# Reading the interface: a minibinder against a Lactobacillaceae phosphoglycerate mutase family protein

Target sequence: MKRNIYLVRHGQTYYNIYNKLQGWSNSPLTDKGKADARQAAERLKKVHFAAAFCSDLPRAEETCQTILDLNEADSTKKPIVSPFFREEFYGVYEGTNMDQAWYLAGAPHGLKTFQEIVTKHSIGTAKDWLHDADPFHHAENNQQYWQRMNQGIQLIRDTKLPADANVLWVSHGNTCLSLIERYGQGKYDVTKRPDNGSLSKLIMTDDDIKVAFYNQK

Starting binder sequence: SEQERQNFKEAKPKVDKIFEDAGDEDKRPEFESLMDKTTKNIMEARYADVYHYYLKVIELLFNISQQ

This is the structural model for those sequences.
Amino acid sequence: MKRNIYLVRHGQTYYNIYNKLQGWSNSPLTDKGKADARQAAERLKKVHFAAAFCSDLPRAEETCQTILDLNEADSTKKPIVSPFFREEFYGVYEGTNMDQAWYLAGAPHGLKTFQEIVTKHSIGTAKDWLHDADPFHHAENNQQYWQRMNQGIQLIRDTKLPADANVLWVSHGNTCLSLIERYGQGKYDVTKRPDNGSLSKLIMTDDDIKVAFYNQK
Amino acid sequence: SEQERQNFKEAKPKVDKIFEDAGDEDKRPEFESLMDKTTKNIMEARYADVYHYYLKVIELLFNISQQ
Repeated sequence: MKRNIYLVRHGQTYYNIYNKLQGWSNSPLTDKGKADARQAAERLKKVHFAAAFCSDLPRAEETCQTILDLNEADSTKKPIVSPFFREEFYGVYEGTNMDQAWYLAGAPHGLKTFQEIVTKHSIGTAKDWLHDADPFHHAENNQQYWQRMNQGIQLIRDTKLPADANVLWVSHGNTCLSLIERYGQGKYDVTKRPDNGSLSKLIMTDDDIKVAFYNQK
Repeated sequence: SEQERQNFKEAKPKVDKIFEDAGDEDKRPEFESLMDKTTKNIMEARYADVYHYYLKVIELLFNISQQ
């Protein structure tokens, strides 16, 4: 059963402007962030969404609801909201400067930035190393992240929809990278987060997920 | 909890190594003081104080790396 997943990164927030790690912590959408959501809605206004999904983080819910409210194609009116779709939990690093946090993750391994870690290893390694650098080990490691995210993906698969249905999924920067790394077959640059409000498309079948395109505005 | 104390025991040598690799002896008293305060507050389960002092460790190490 084929499903067309329209994957949108939530609009810009104040923590995005401040260059702070924002996982399970939340800051409001900026005025530009609200405009990001409306621009995504305009791009998608003619797409009939049989279902919509987002995390329970307010920045994702607000972006998702804006897209659905402005839709002109008789789409579903409300998302299915789940904590399974949350951004990575950054533990002690929530709300800290992003460059400082990734330096602490990479420095024991001779690397200084998220881009270096991902280029030489993977996004999963970056998650593991931030977990290791958290003195409480509250930050999710890669296994914990995917254990949760796989339940979100299964929730989408288990939702009964017509063949070839379109599904809206409003998600987060690191999660978009993680999905594109896992399913994109090495075709895409995952060393930098996609733009706020960007659109990617996944093709989900019963046994597979493929990336059709990534990070378009 | 005992697990959090054990987690910090595993993390501390890695943090110490970042400082040692930077080689900034003028900053050693400040680094050691912040790490001792972080350790003490973990042992006493005072999480807000751990956060406060560990953020200062993070900032100190990053600033040394930028010199």

The site on this phosphoglycerate mutase family protein has two parts. The target loop around P135, F136 and H137 meets binder helix 1 and the start of helix 3. The rest of helix 3 runs past target V92, Y93 and T96 to a target helix bearing D99, Q100, Y103 and L104.

All structures and outcomes here are computed, and none is confirmed by experiment. Each round makes one or two swaps in the template, the best binder so far, and is judged against it.

## Round 1: Y54Q

What happens when glutamine replaces the tyrosine in the middle of binder helix 3?

Result: Predicted affinity decreases sharply. Y54 rests against target V92, Y93 and P135 and hydrogen-bonds to Y93 and the A133 backbone. With glutamine, the model cannot place the binder reliably, perhaps because the ring bridging these parts of the target is gone.

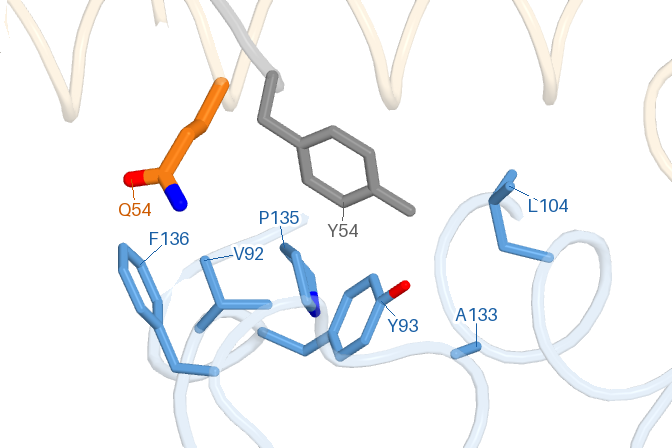
Y54Q laid onto the template's pose near target Y93, A133 and P135, with the old side chain gray, the new one orange and target residues blue. Only one of the repeated predictions is pictured each time, with dashes for its possible hydrogen bonds; some don't hold up in repeat predictions, and the text doesn't count them.

## Round 2: E10D

How does a shorter acidic side chain fare at this position in binder helix 1?

Result: The modelled interaction is essentially unchanged. E10 only grazes target H137, and D10 makes no lasting contact, so there seems little to lose. The template keeps E10.

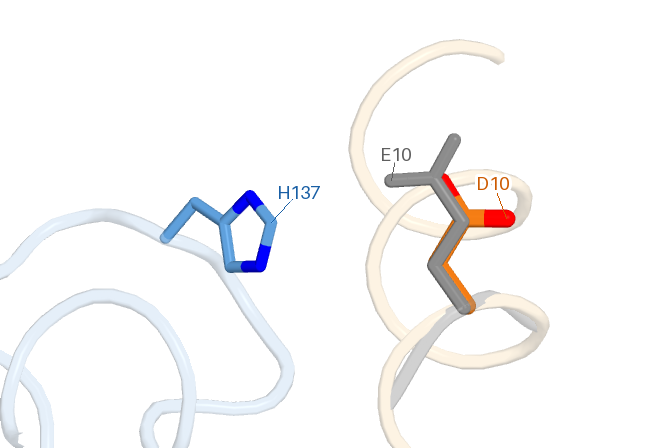
E10D beside target H137.

## Round 3: A11L

What follows when leucine replaces the neighboring alanine in helix 1?

Result: The binder is far more likely to bind, by the model. A11 hardly reaches target D132 and P135, whereas L11 settles against A133 and P135. The larger nonpolar side chain probably fills space that alanine leaves open. A11L joins the template.

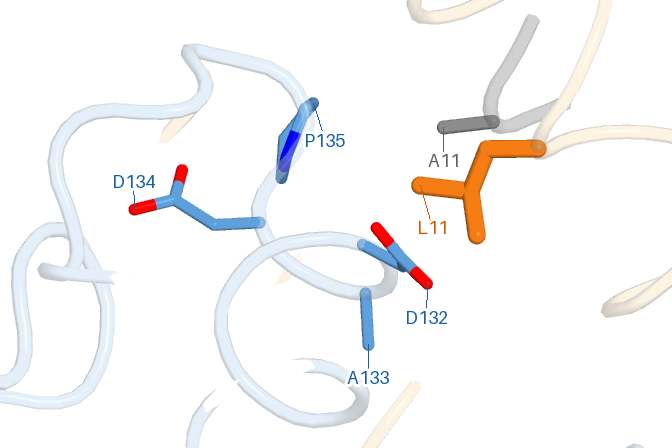
A11L with target D132, A133, D134 and P135.

## Round 4: I58F

What does an aromatic ring do at position 58 of binder helix 3?

Result: The modelled interaction gets much weaker. I58 sits among target Y93, Q100 and L104, and F58 keeps these partners while adding T96. Touching more residues need not mean fitting better, and the rigid ring may be too bulky for this space.

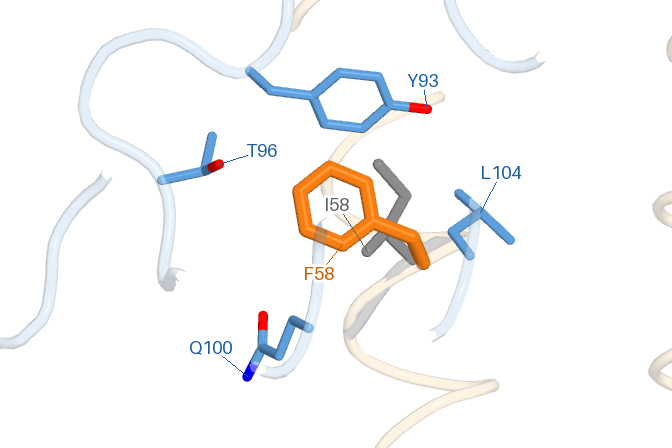
I58F among target Y93, T96, Q100 and L104.

## Round 5: V50A

How does trimming a valine to alanine early in helix 3 affect the binder?

Result: Predicted affinity decreases. V50 lies against target F136, which alanine scarcely reaches, and binder L55 also loses its contact with target T96. Valine's methyl groups probably help cover the nonpolar F136 ring.

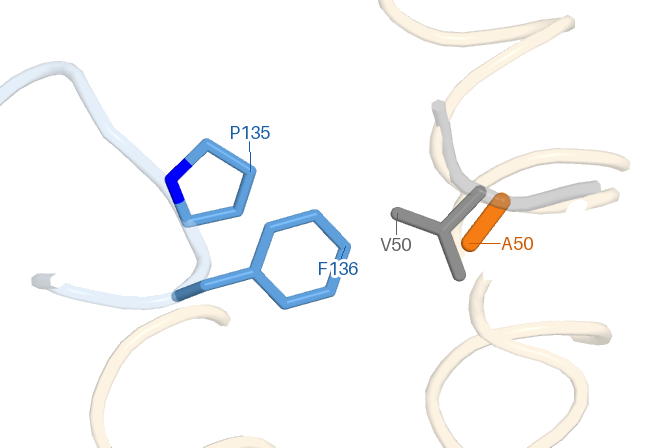
V50A near target P135 and F136.

## Round 6: I42N

What happens when polar asparagine replaces an isoleucine in binder helix 2?

Result: By the model, binding becomes far less likely. I42 only brushes target P135, yet the variant has no dependable bound arrangement. So slight a contact does not explain the loss. One possibility is that isoleucine supports the binder's own core and holds the contacting helices in place.

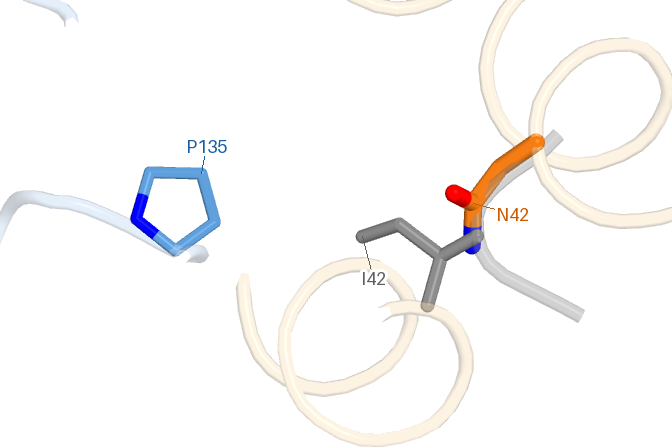
I42N beside target P135.

## Round 7: N7D and L11G

What comes of placing aspartate and glycine together in helix 1?

Result: Predicted affinity decreases steeply. In the template, N7 hydrogen-bonds to target H137 and L11 contacts target A133 and P135, but the variant's placement is uncertain. Aspartate lacks asparagine's side-chain hydrogen-bond donor, while glycine removes nonpolar bulk and tends to destabilize helices. Either swap, or both, could be responsible.

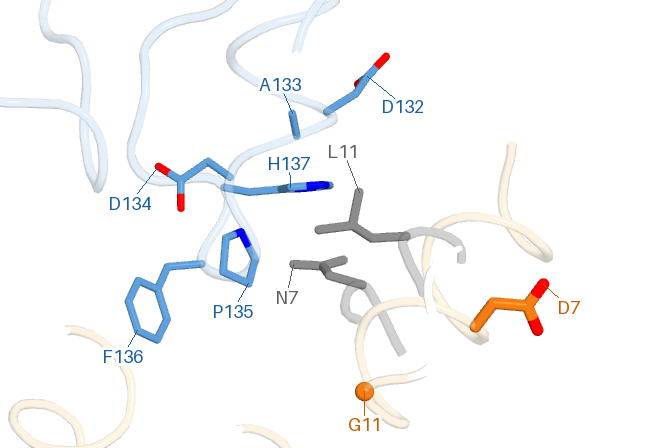
N7D and L11G laid onto the template's pose, with target D132 through H137.

## Round 8: F62L

How does leucine compare with phenylalanine near the end of binder helix 3?

Result: The modelled interaction gets far weaker. F62 lies against target D99, Q100 and Y103, and with leucine the model settles on no trustworthy complex. Both side chains are hydrophobic, so the ring's reach or flat shape probably matters.

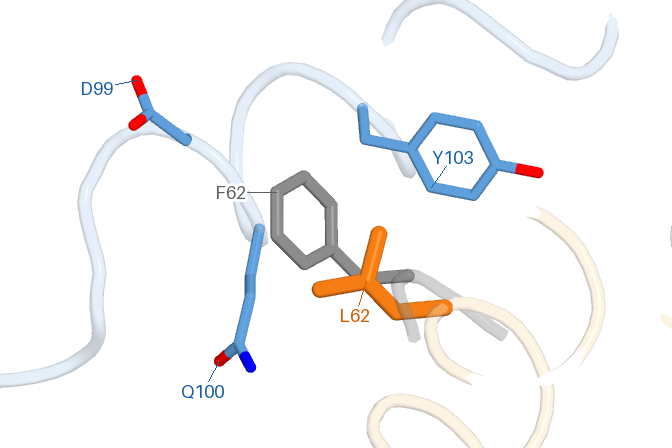
F62L with target D99, Q100 and Y103.

## Round 9: Y54L

What happens when binder position 54 carries leucine?

Result: The variant is less likely to bind, by the model. L54 touches target V92 and P135 but cannot make tyrosine's hydrogen bonds to Y93 and the A133 backbone. Binder N7 also shifts its hydrogen bond from target H137 to the P135 backbone, and binder L11 loses touch with P135. Nonpolar packing appears to replace only part of what tyrosine supplies.

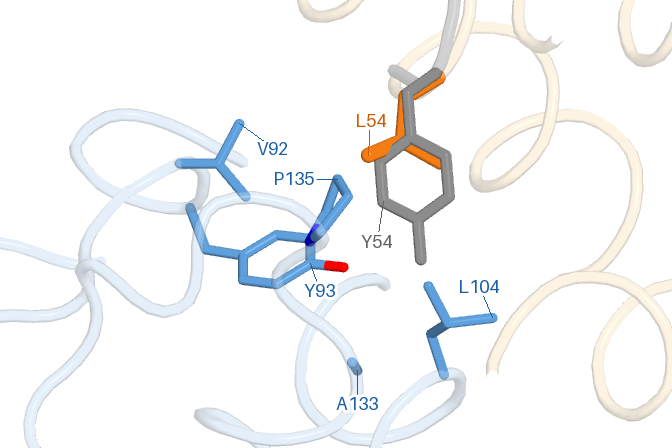
Y54L among target V92, Y93, L104, A133 and P135.

## Round 10: L11D

What does a negative charge do at binder position 11?

Result: There is a large decrease in predicted affinity. D11 gives up leucine's packing against target A133 and P135 for a hydrogen bond to H137. Binder E4 gains a hydrogen bond to target H138, and binder F8 meets P135, but these do not compensate. A carboxylate is costly to bury and may be repelled by target D132 and D134.

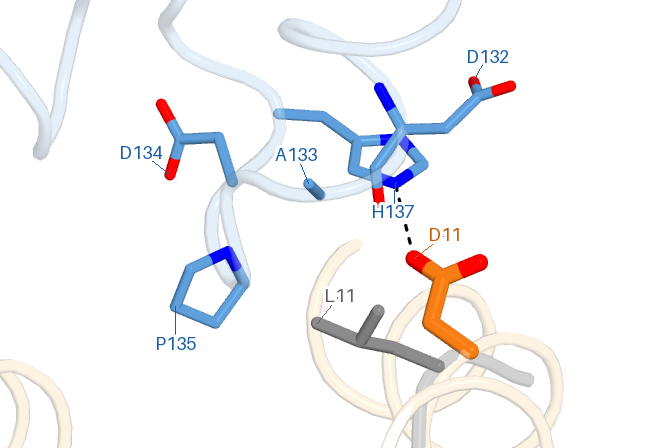
L11D near target D132, A133, D134, P135 and H137.

## Round 11: E4I

How does isoleucine fare in place of glutamate near the start of helix 1?

Result: The modelled interaction gets stronger. Both residues lean on target F136, but a nonpolar side chain is plausibly the better partner for that ring. Binder N7 also gains a hydrogen bond to the target P135 backbone. The template now carries E4I and A11L.

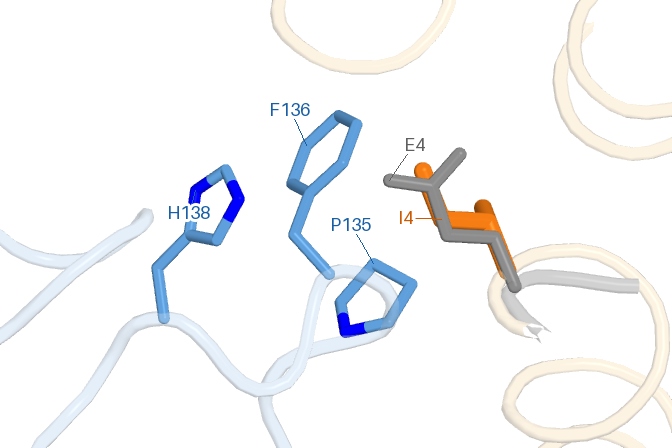
E4I beside target P135, F136 and H138.

## Round 12: F62Y

What is the effect of adding a hydroxyl to the ring at binder position 62?

Result: Predicted affinity holds about level. Tyrosine meets target D99, Q100 and Y103 just as phenylalanine does, suggesting that the ring does the work and the hydroxyl is tolerated. The template is unchanged.

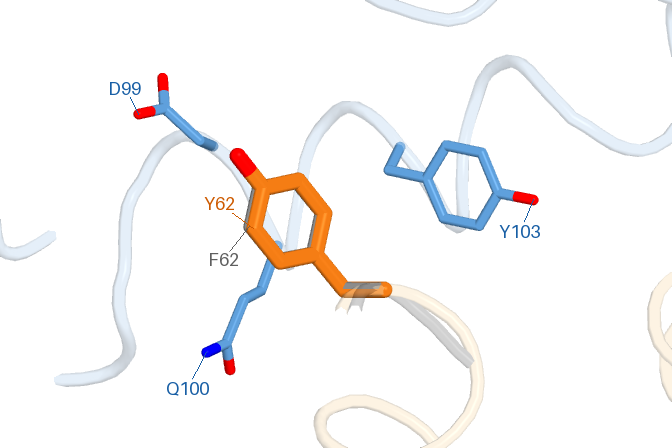
F62Y against target D99, Q100 and Y103.

## Round 13: S65V

What happens when valine replaces serine at the tip of binder helix 3?

Result: The model rates binding as less likely. Both residues touch target Y103, so the contacts offer no explanation. Valine's branched shape may fit poorly, or this spot may prefer a polar group.

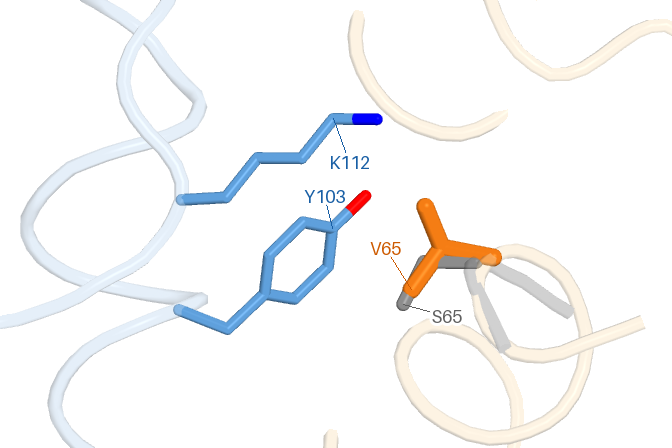
S65V near target Y103 and K112.

## Round 14: F62R

How does arginine fare at binder position 62, close to the target's acidic D99?

Result: The modelled interaction weakens greatly. R62 still reaches target D99 and Q100 but loses Y103. Any charge attraction seems a poor substitute for contact between aromatic rings, a reading that also fits the leucine and tyrosine variants.

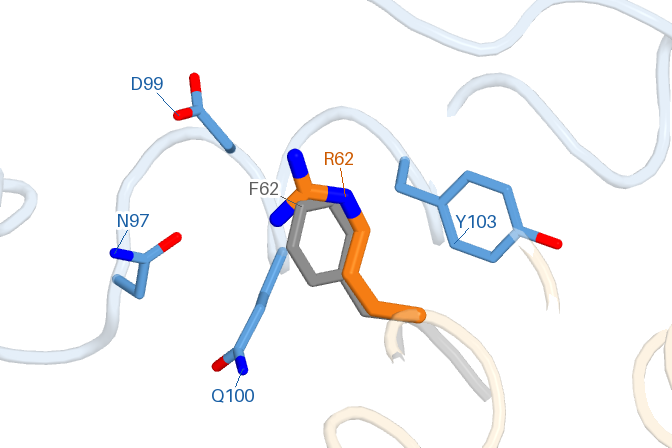
F62R with target N97, D99, Q100 and Y103.

## Round 15: E59S

What follows when a glutamate in binder helix 3 becomes a small, neutral serine?

Result: By the model, the variant is about as likely to bind as the template. E59 rests against target Q100, while serine only skims it, so this contact appears to contribute little. The template keeps E59.

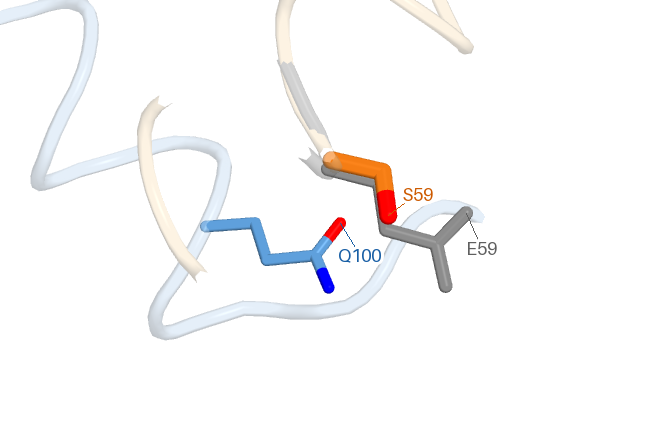
E59S beside target Q100.

## Round 16: L55F and L61M

What happens when two leucines of helix 3 become phenylalanine and methionine?

Result: Predicted affinity decreases by a wide margin. Binder position 55 extends its contacts from target T96 to V92 and Y93 as well. Position 61 leaves target L104 for a faint touch on Y103, and binder Y54 picks up L104. Crowding at 55 or lost packing at 61 could be the cause, but the paired swaps cannot be separated.

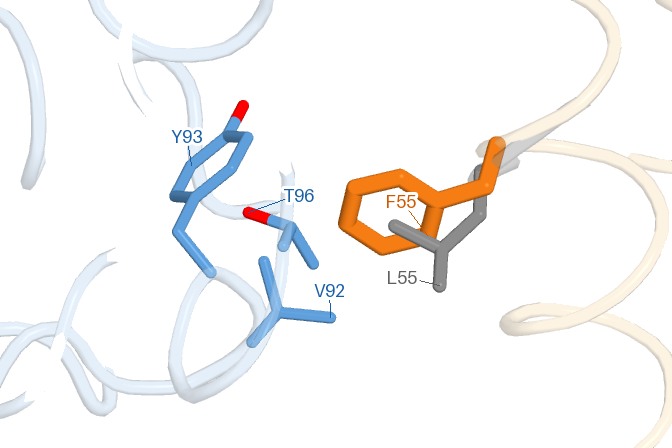
L55F with target V92, Y93 and T96.

## Round 17: I58V and F62Y

How does the binder fare with valine at 58 and tyrosine at 62?

Result: Predicted affinity increases. V58 keeps isoleucine's contacts with target Y93, Q100 and L104, and Y62 keeps phenylalanine's with D99, Q100 and Y103. Binder L55 now also reaches target Y93. Since F62Y alone changes little on this template, I58V probably drives the gain, at least alongside Y62, perhaps by letting helix 3 sit more snugly. Both swaps join the template.

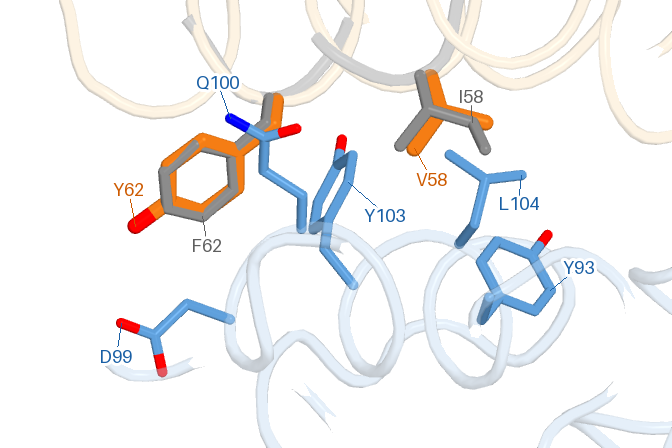
I58V and F62Y among target Y93, D99, Q100, Y103 and L104.

## The resulting design

The best design carries E4I, A11L, I58V and F62Y. Its interface is predicted with confidence, and its modelled interaction is much stronger than the starting binder's.

Final binder sequence: SEQIRQNFKELKPKVDKIFEDAGDEDKRPEFESLMDKTTKNIMEARYADVYHYYLKVVELLYNISQQ

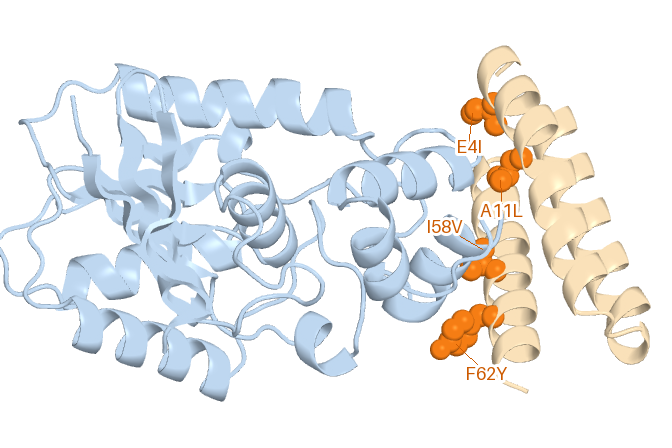
The whole final complex, with the target pale blue, the binder pale orange and the side chains that differ from the start as orange spheres.

## What this target wants from a binder

Around target A133, P135 and F136, the predictions favor nonpolar cover from binder I4, L11 and V50, accompanied by hydrogen bonds from N7. At binder position 54 they favor tyrosine, which combines ring packing with hydrogen bonds to target Y93 and A133.

Along the target helix, they favor a compact branched residue such as valine at binder position 58, an aromatic ring at 62 to meet target Y103, and serine over valine at 65. Binder positions 10 and 59 appear more forgiving.

The predictions argue against aspartate at binder position 11, alanine at 50, glutamine or leucine at 54, phenylalanine at 58, and leucine or arginine at 62. They also disfavor pairing N7D with L11G, or L55F with L61M. Finally, they favor keeping binder I42 hydrophobic, even though it hardly meets the target.